Substitutions in a Minibinder Against an Aeromonas Integrase

The target is an integrase from Aeromonas, possibly a single domain of the enzyme.

Target sequence: MSKINEGFVKRNQNSWVAVYLDYRVAYSENRFGAMAEHLANRALTRLKSGTYDPDREDMMLRHSWPMRDAIVPLGISIGQLRHWMLTGTIEGKPITPPRRDTKGVDRISGCELIMAMERLTIARAK

Starting minibinder, 74 residues: MTVEEGTREYKELLEELREEYGDNPEKVDEAYDEIVERIAALLSPEDVLEVMLVMLERGEEALEEMEEEEEEQQ

Predicted structure:
């Protein structure tokens, strides 16, 4: 079977590209850094399940999320989020927080939120 | 629970929060902890994020409608 029909993610210069059927979704490392590969894989999963929506994806990545909204998909309290960001530890584990140093900061980016969600999911599965 | 059902419940909880708490930040934080307990326990993290994105999209549409009504009344 064609790889395009099964879907895959490839690196193309400084971008990661999710390829599925006639869809091509790219994430620049210049914009997203180390997260570009993760975002491409996330996009591939949504393309294959038929839930990928480019306008909604763009909104998610560009929106600056208040901490009170961010805690809902993270499944933690506001106090847990603040503690995690201050100490680098959550649920007794050293897990990279969405952002370090919360002084004067009450929002996180969509990219930071998505990575935090992934880190907690992996940690909780262990 | 589906994303559509979660969107409706999330909206209802936010409306209750607006009616009860106004701009009291400590009560708002407590209400969001309750939302985490009730909604995030029933949906996957990705589904909760999708609910929030639907709410953002609908909020932007509502603001545009209000702006159009104000312009027509001028």
């Amino acid at each position: 079977m064609s790889k395009i029909n099964e879907g895959f993610v490839k690196r193309n210069q400084n971008s990661w590209v999710a390829v599925y059927l006639d869809y091509r979704v790219a994430y620049s490392e210049n914009r997203f850094g180390a997260m570009a590969e993760h975002l491409a894989n996330r996009a591939l999963t949504r393309l294959k399940s038929g839930t990928y929506d480019p306008d909604r994806e763009d909104m998610m990545l560009r929106h600056s999320w208040p901490m009170r909204d961010a805690i809902v998909p993270l499944g933690i309290s506001i106090g847990q989020l603040r503690h995690w960001m201050l100490t680098g530890t959550i649920e007794g584990k050293p897990i990279t927080p969405p952002r370090r140093d919360t002084k004067g900061v009450d929002r996180i980016s969509g990219c930071e939120l998505i990575m935090a969600m992934e880190r907690l999911t992996i940690a909780r599965a262990k | 629970m589906t994303v559509e059902e979660g969107t409706r419940e999330y909206k209802e909880l936010l409306e209750e929060l607006r009616e009860e708490y106004g701009d009291n930040p400590e009560k708002v934080d407590e209400a969001y902890d309750e939302i985490v307990e009730r909604i995030a326990a029933l949906l996957s993290p990705e589904d909760v994020l999708e609910v929030m994105l639907v709410m953002l999209e609908r909020g932007e549409e509502a603001l545009e409608e209000m702006e159009e009504e104000e312009e027509e009344q001028q």

The site is mostly helical. It combines nonpolar target residues, including Met59, Met60, Trp65, Val72 and Pro73, with the positively charged Arg42, Arg46, Arg56 and Arg68. The binder meets it chiefly through helices 2 and 3.

All structures and binding effects here are computed estimates that have not been tested by experiment. Every substitution is made in the binder, and each design is built on and compared with the running best, initially the starting sequence.

1. The substitution p.Glu46Gln alters a helix 3 glutamate that forms salt bridges with target Arg42 and Arg46. It is predicted to weaken binding greatly. The binder can no longer be placed with confidence, perhaps because glutamine gives up the charge pairing and offers nothing in return.

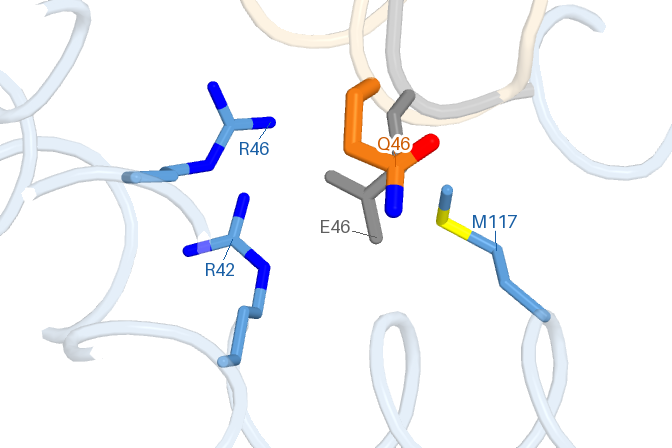
p.Glu46Gln is laid onto the earlier pose, with the old side chain gray, the new one orange, and target Arg42, Arg46 and Met117 blue. These views use one predicted model apiece and draw its polar contacts as dashes; the discussion ignores those that don't recur across predictions.

2. In helix 2, p.Asp29Ser replaces an aspartate that rests against target Ile78 and pairs with target Arg82. The predicted loss is large. No reliable binding geometry emerges, and since serine cannot form a salt bridge, the missing charge is a plausible cause.

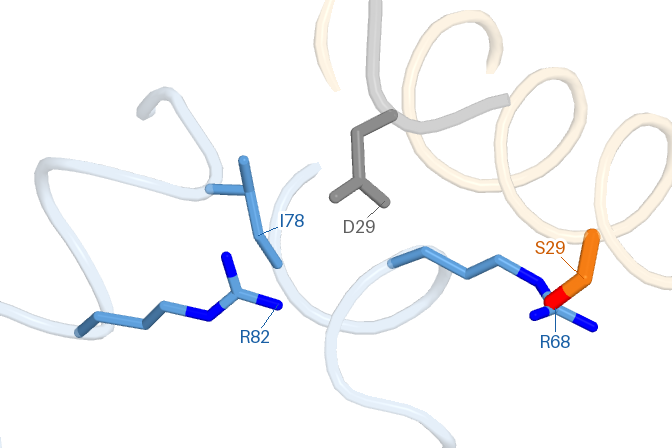
p.Asp29Ser is superimposed on the earlier pose, near target Arg68, Ile78 and Arg82.

3. With p.Glu46Met, the glutamate paired with target Arg42 and Arg46 becomes a flexible, nonpolar residue. This is expected to enhance affinity, and the design becomes the running best. Binder Met46 lies against target His38, Ile114 and Met117, while binder Leu49 loses its contact with that methionine. The new hydrophobic packing probably more than repays the lost salt bridges.

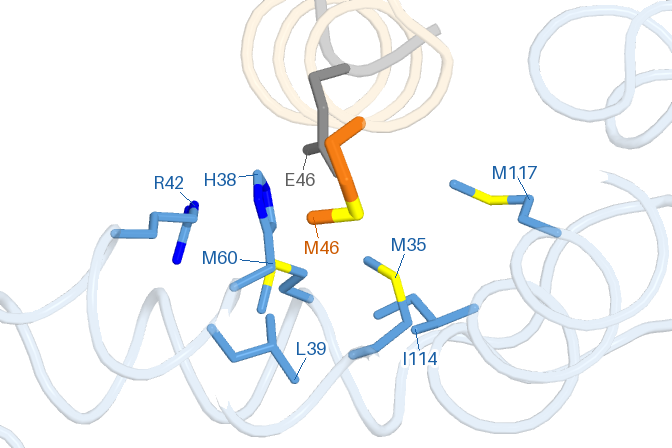
p.Glu46Met is shown among target residues including His38, Arg42, Ile114 and Met117.

4. The design p.Val36Pro+p.Glu50Asp+p.Leu56Met changes both main binding helices. Val36 touches target Ile71, Val72 and Gly75; Glu50 pairs with target Arg42, Arg46 and Arg56; and Leu56 meets target Met59, His63 and Trp65. By the model, this design is far less likely to bind. Its placement is uncertain. Proline may disrupt helix 2 and the shorter aspartate may reach the arginines poorly, but the individual effects cannot be separated.

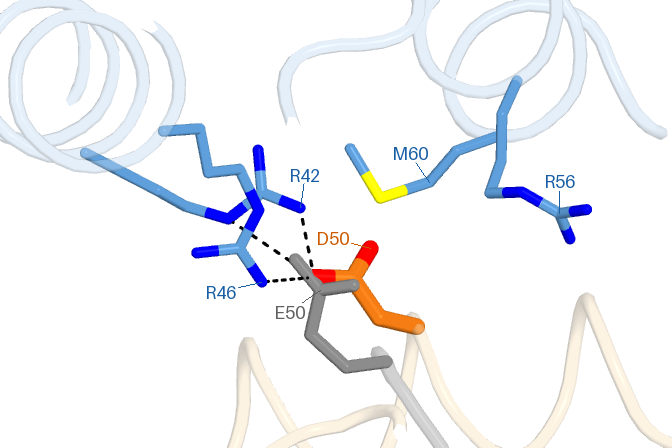
p.Glu50Asp appears with target Arg42, Arg46, Arg56 and Met60.

5. The substitution p.Leu56His puts an imidazole ring in helix 3, where leucine contacts target Met59, His63 and Trp65. A weaker binder is expected. Histidine keeps the latter two partners but loses target Met59, while binder Met46 gains contact with target Arg42 and binder Glu50 with target Met60. The more polar ring probably covers the methionine less well than leucine does.

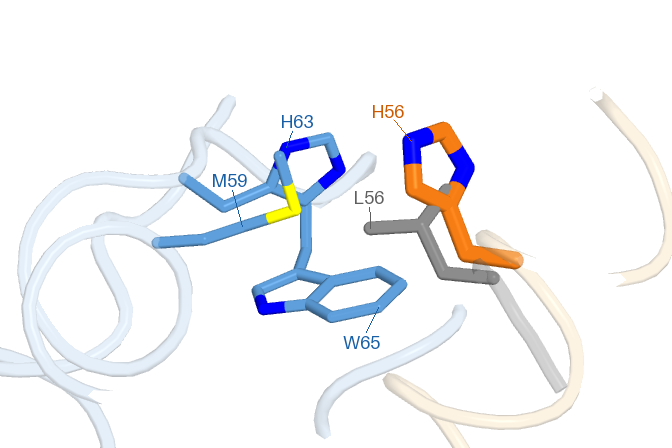
p.Leu56His is drawn beside target His63 and Trp65.

6. Early in helix 3, p.Pro45Tyr replaces a proline that sits against target Met117. The result is a large predicted loss. No dependable complex is obtained; tyrosine may be too bulky here, or proline may help define the start of the helix.

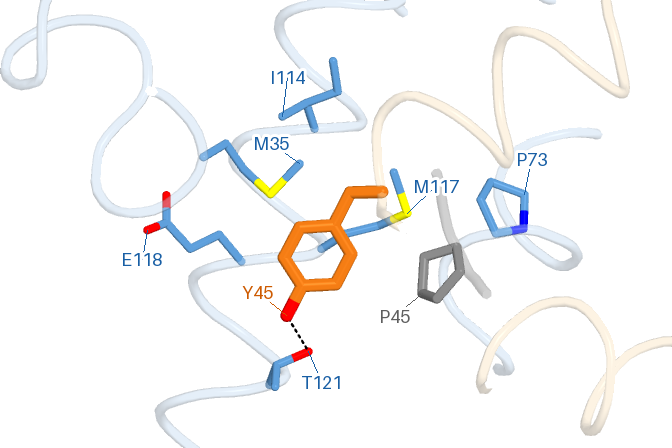
p.Pro45Tyr is shown with target residues including Met35, Pro73, Ile114 and Met117.

7. The substitution p.Val48Thr exchanges a methyl group for a hydroxyl on a helix 3 residue touching target Val72 and Pro73. It is expected to reduce affinity sharply. The model settles on no convincing pose. Because the two residues are similar in shape, added polarity beside a nonpolar surface is the likelier cost in this sequence.

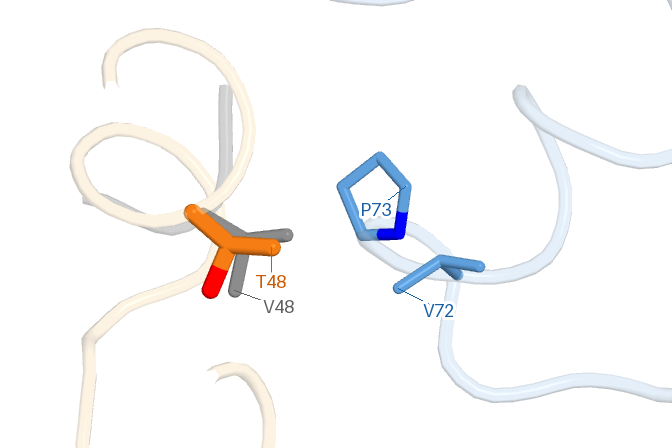
p.Val48Thr appears next to target Val72 and Pro73.

8. Near the binder's C terminus, p.Gln73Asn shortens a side chain that has no consistent contact with the target. It is predicted to strengthen binding and joins p.Glu46Met in the running best. Asparagine makes no lasting contact either, so the interface does not explain the gain.

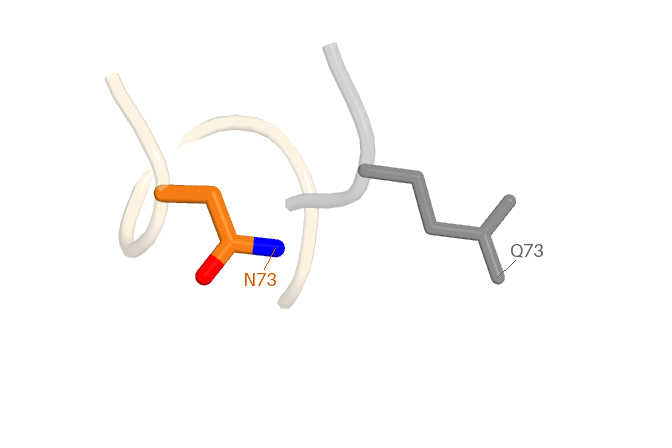
p.Gln73Asn is shown with the old binder laid onto the new pose and no target residue close enough to draw.

9. In helix 3, p.Leu49Phe enlarges a leucine lying against target Trp65 and Ile114. The design is less likely to bind, by the model. Phenylalanine retains both partners and adds target Met60, Leu113 and Met117. Wider contact need not mean better fit, and the rigid ring may crowd this hydrophobic patch.

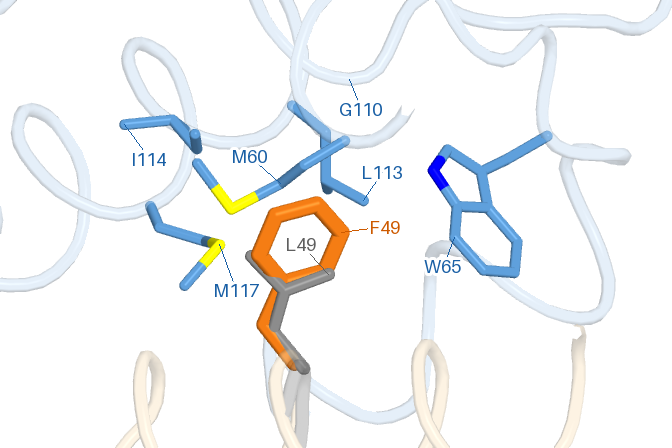
p.Leu49Phe is drawn among target Met60, Trp65, Gly110, Leu113, Ile114 and Met117.

10. The substitution p.Val48Thr returns, now alongside binder Asn73, again replacing the valine that meets target Val72 and Pro73. A much weaker binder is expected. Its position on the target is once more unresolved, suggesting that the altered C terminus does nothing to accommodate the hydroxyl.

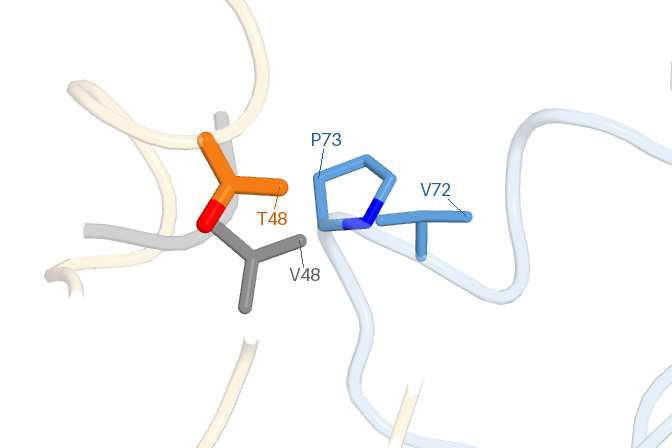
p.Val48Thr is shown with target Val72 and Pro73.

11. In helix 2, p.Val36Ile adds one carbon to a side chain nestled against target Ile71, Val72 and Gly75. This is predicted to weaken binding severely. No trustworthy pose remains. The helix probably approaches the target closely at the glycine, leaving little room for extra bulk.

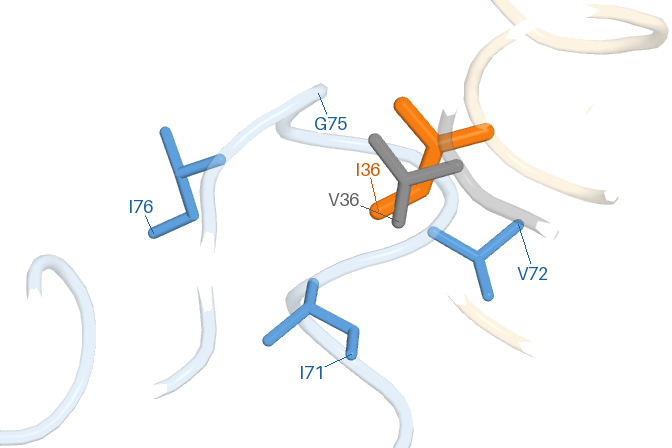
p.Val36Ile appears with target Ile71, Val72, Gly75 and Ile76.

12. The design p.Val48Thr+p.Leu53Ala+p.Glu57Met alters helix 3, where Val48 touches target Val72 and Pro73, Leu53 touches target Met60 and Trp65, and Glu57 pairs with target Arg56. The outcome is a predicted gain, and all three substitutions enter the running best. Thr48 keeps valine's partners, Ala53 meets target Met59 and Met60, and Met57 lies along target Asp55, Arg56 and Met59. Elsewhere, binder Met46 picks up contacts with target Arg42 and Ile114, and binder Asp47 pairs with that arginine. In helix 2, Asp29 loses its bridge to target Arg82, and Asp33 loses its packing against target Ser77 and its hydrogen bond to the backbone of target Ile78. The binder may settle differently, allowing it to tolerate threonine, but no single substitution can be credited.

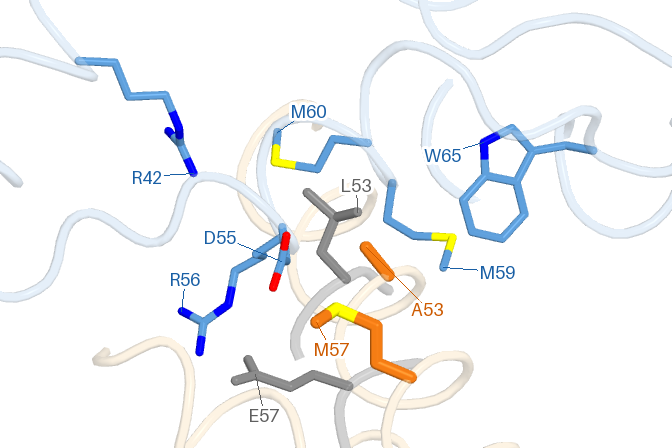
p.Leu53Ala+p.Glu57Met is shown with target Arg42, Asp55, Arg56, Met59, Met60 and Trp65.

13. The substitution p.Asp33Ala removes a helix 2 carboxylate from a residue that now only grazes target Ser77 and Ile78. Affinity is expected to fall steeply. Alanine finds no steady partner, and binder Tyr10, Val28 and Tyr32 lose contact with target Val72, Arg68 and Ile71, respectively. The aspartate may help orient this side of the binder, although its faint contacts do not show how.

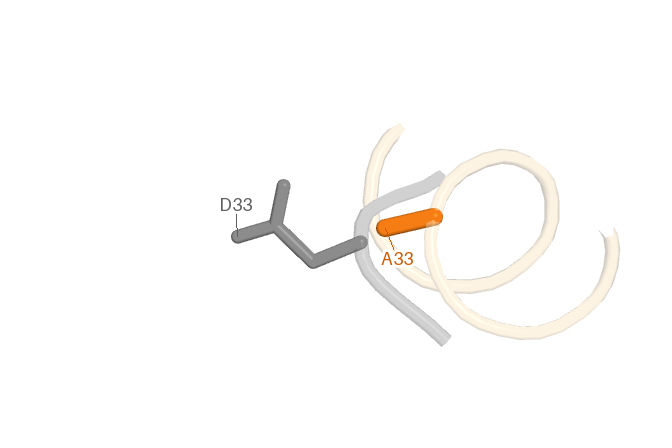
p.Asp33Ala is shown with the old binder superimposed on the new pose and no target residue within drawing range.

14. With p.Leu49Asn, a polar amide replaces the leucine that now contacts target Met60, Trp65 and Ile114. By the model, binding becomes much less likely. The complex cannot be modelled confidently, probably because asparagine is a poor match for these nonpolar neighbors. Together with design 9, this suggests that both shape and hydrophobicity matter here.

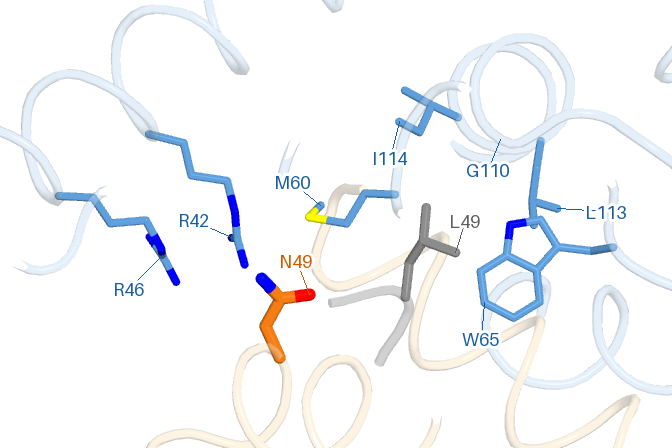
p.Leu49Asn is laid onto the earlier pose, among target residues including Met60, Trp65, Leu113 and Ile114.

15. The substitution p.Asp29Thr changes an aspartate that now pairs with target Arg68 while still touching target Ile78. A large loss is predicted. Threonine has no persistent target contact, binder Tyr10 leaves target Val72, and binder Val28 and Tyr32 leave target Arg68. As with serine, the missing negative charge probably loosens helix 2 from the target.

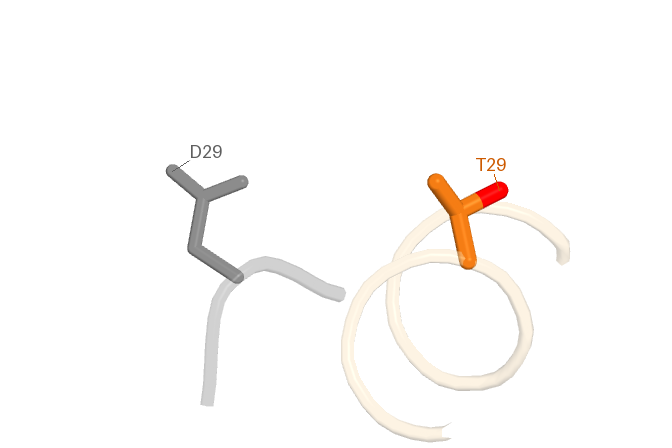
p.Asp29Thr is drawn with the old binder laid onto the new pose, without any target residue near enough to include.

16. The design p.Pro25Arg+p.Asp33Ala+p.Leu56Lys replaces a helix 2 proline with no regular target partner, the aspartate that brushes target Ser77 and Ile78, and the leucine against target Met59 and His63. It is expected to be a far weaker binder. Lys56 keeps leucine's partners, while Arg25 and Ala33 make no sustained contact. Binder Tyr10 loses target Val72, and binder Val28 and Asp29 lose target Arg68. Each substitution makes the binder more positive, which may be unfavorable at an arginine-rich site, although p.Asp33Ala alone already gives a large predicted loss.

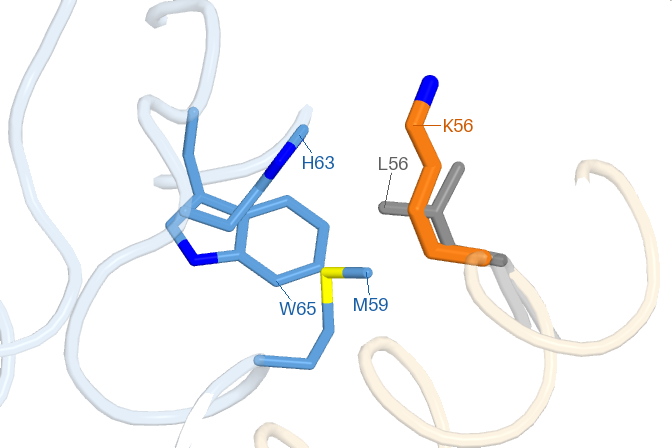
p.Leu56Lys appears beside target Met59, His63 and Trp65.

17. On its own, p.Pro25Arg replaces the same proline, which makes no stable contact with the target. It is predicted to weaken binding greatly. Arginine also finds no partner, and binder Tyr10 again parts from target Val72, as do binder Val28 and Asp29 from target Arg68. The effect seems indirect: proline may set the geometry of helix 2, or the added charge may repel the target.

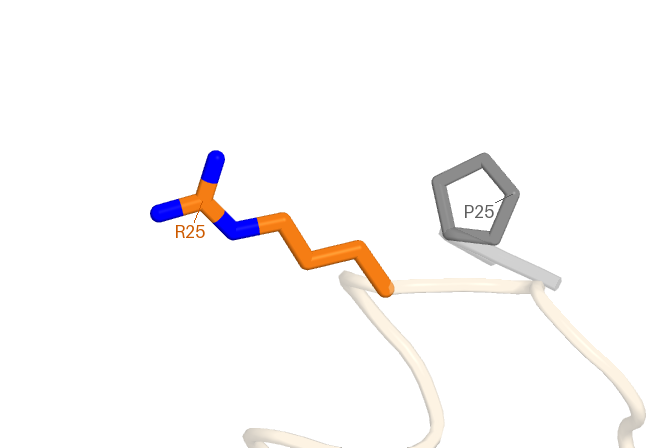
p.Pro25Arg is shown with the old binder overlaid on the new pose and no target residue close enough to draw.

The overall best is design 12, which carries p.Glu46Met+p.Val48Thr+p.Leu53Ala+p.Glu57Met+p.Gln73Asn. By the model, it is far more likely to bind than the starting sequence, and its interface is predicted with confidence.

Final sequence: MTVEEGTREYKELLEELREEYGDNPEKVDEAYDEIVERIAALLSPMDTLEVMAVMLMRGEEALEEMEEEEEENQ

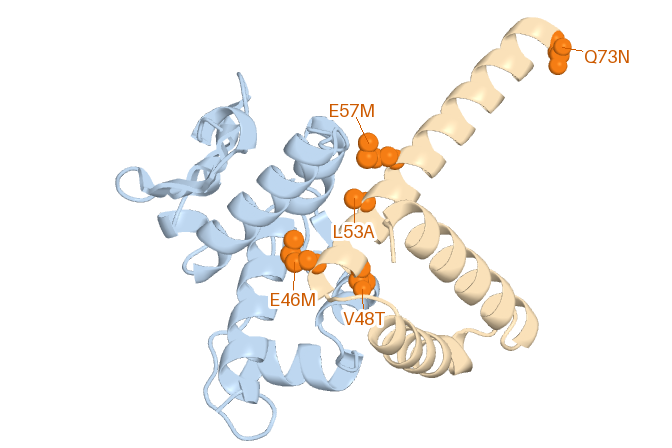
The final complex shows the target in pale blue and the binder in pale orange, with side chains that differ from the start as orange spheres.

For this target, the predictions favor closely fitted nonpolar side chains supported by acidic ones. On binder helix 3, they favor methionine at 46 against target Met35, Arg42 and Ile114, leucine at 49 against target Met60, Trp65 and Ile114, and leucine at 56 against target Met59 and His63. Binder Pro45 and Met52 extend this surface, while binder Asp47 and Glu50 supply salt bridges to the target's arginines. Binder Thr48, Ala53 and Met57 are supported only as a set; without the other two, valine is preferred at 48.

On helix 2, the predictions favor a compact valine at 36 against target Ile71, Val72 and Gly75, and aspartate at 29 to pair with a target arginine. They also favor keeping binder Pro25 and Asp33, despite their having little or no direct contact. The changes to avoid are extra bulk at binder positions 36, 45 and 49, glutamine at 46, asparagine at 49, histidine at 56, and substitutions that make helix 2 less negative.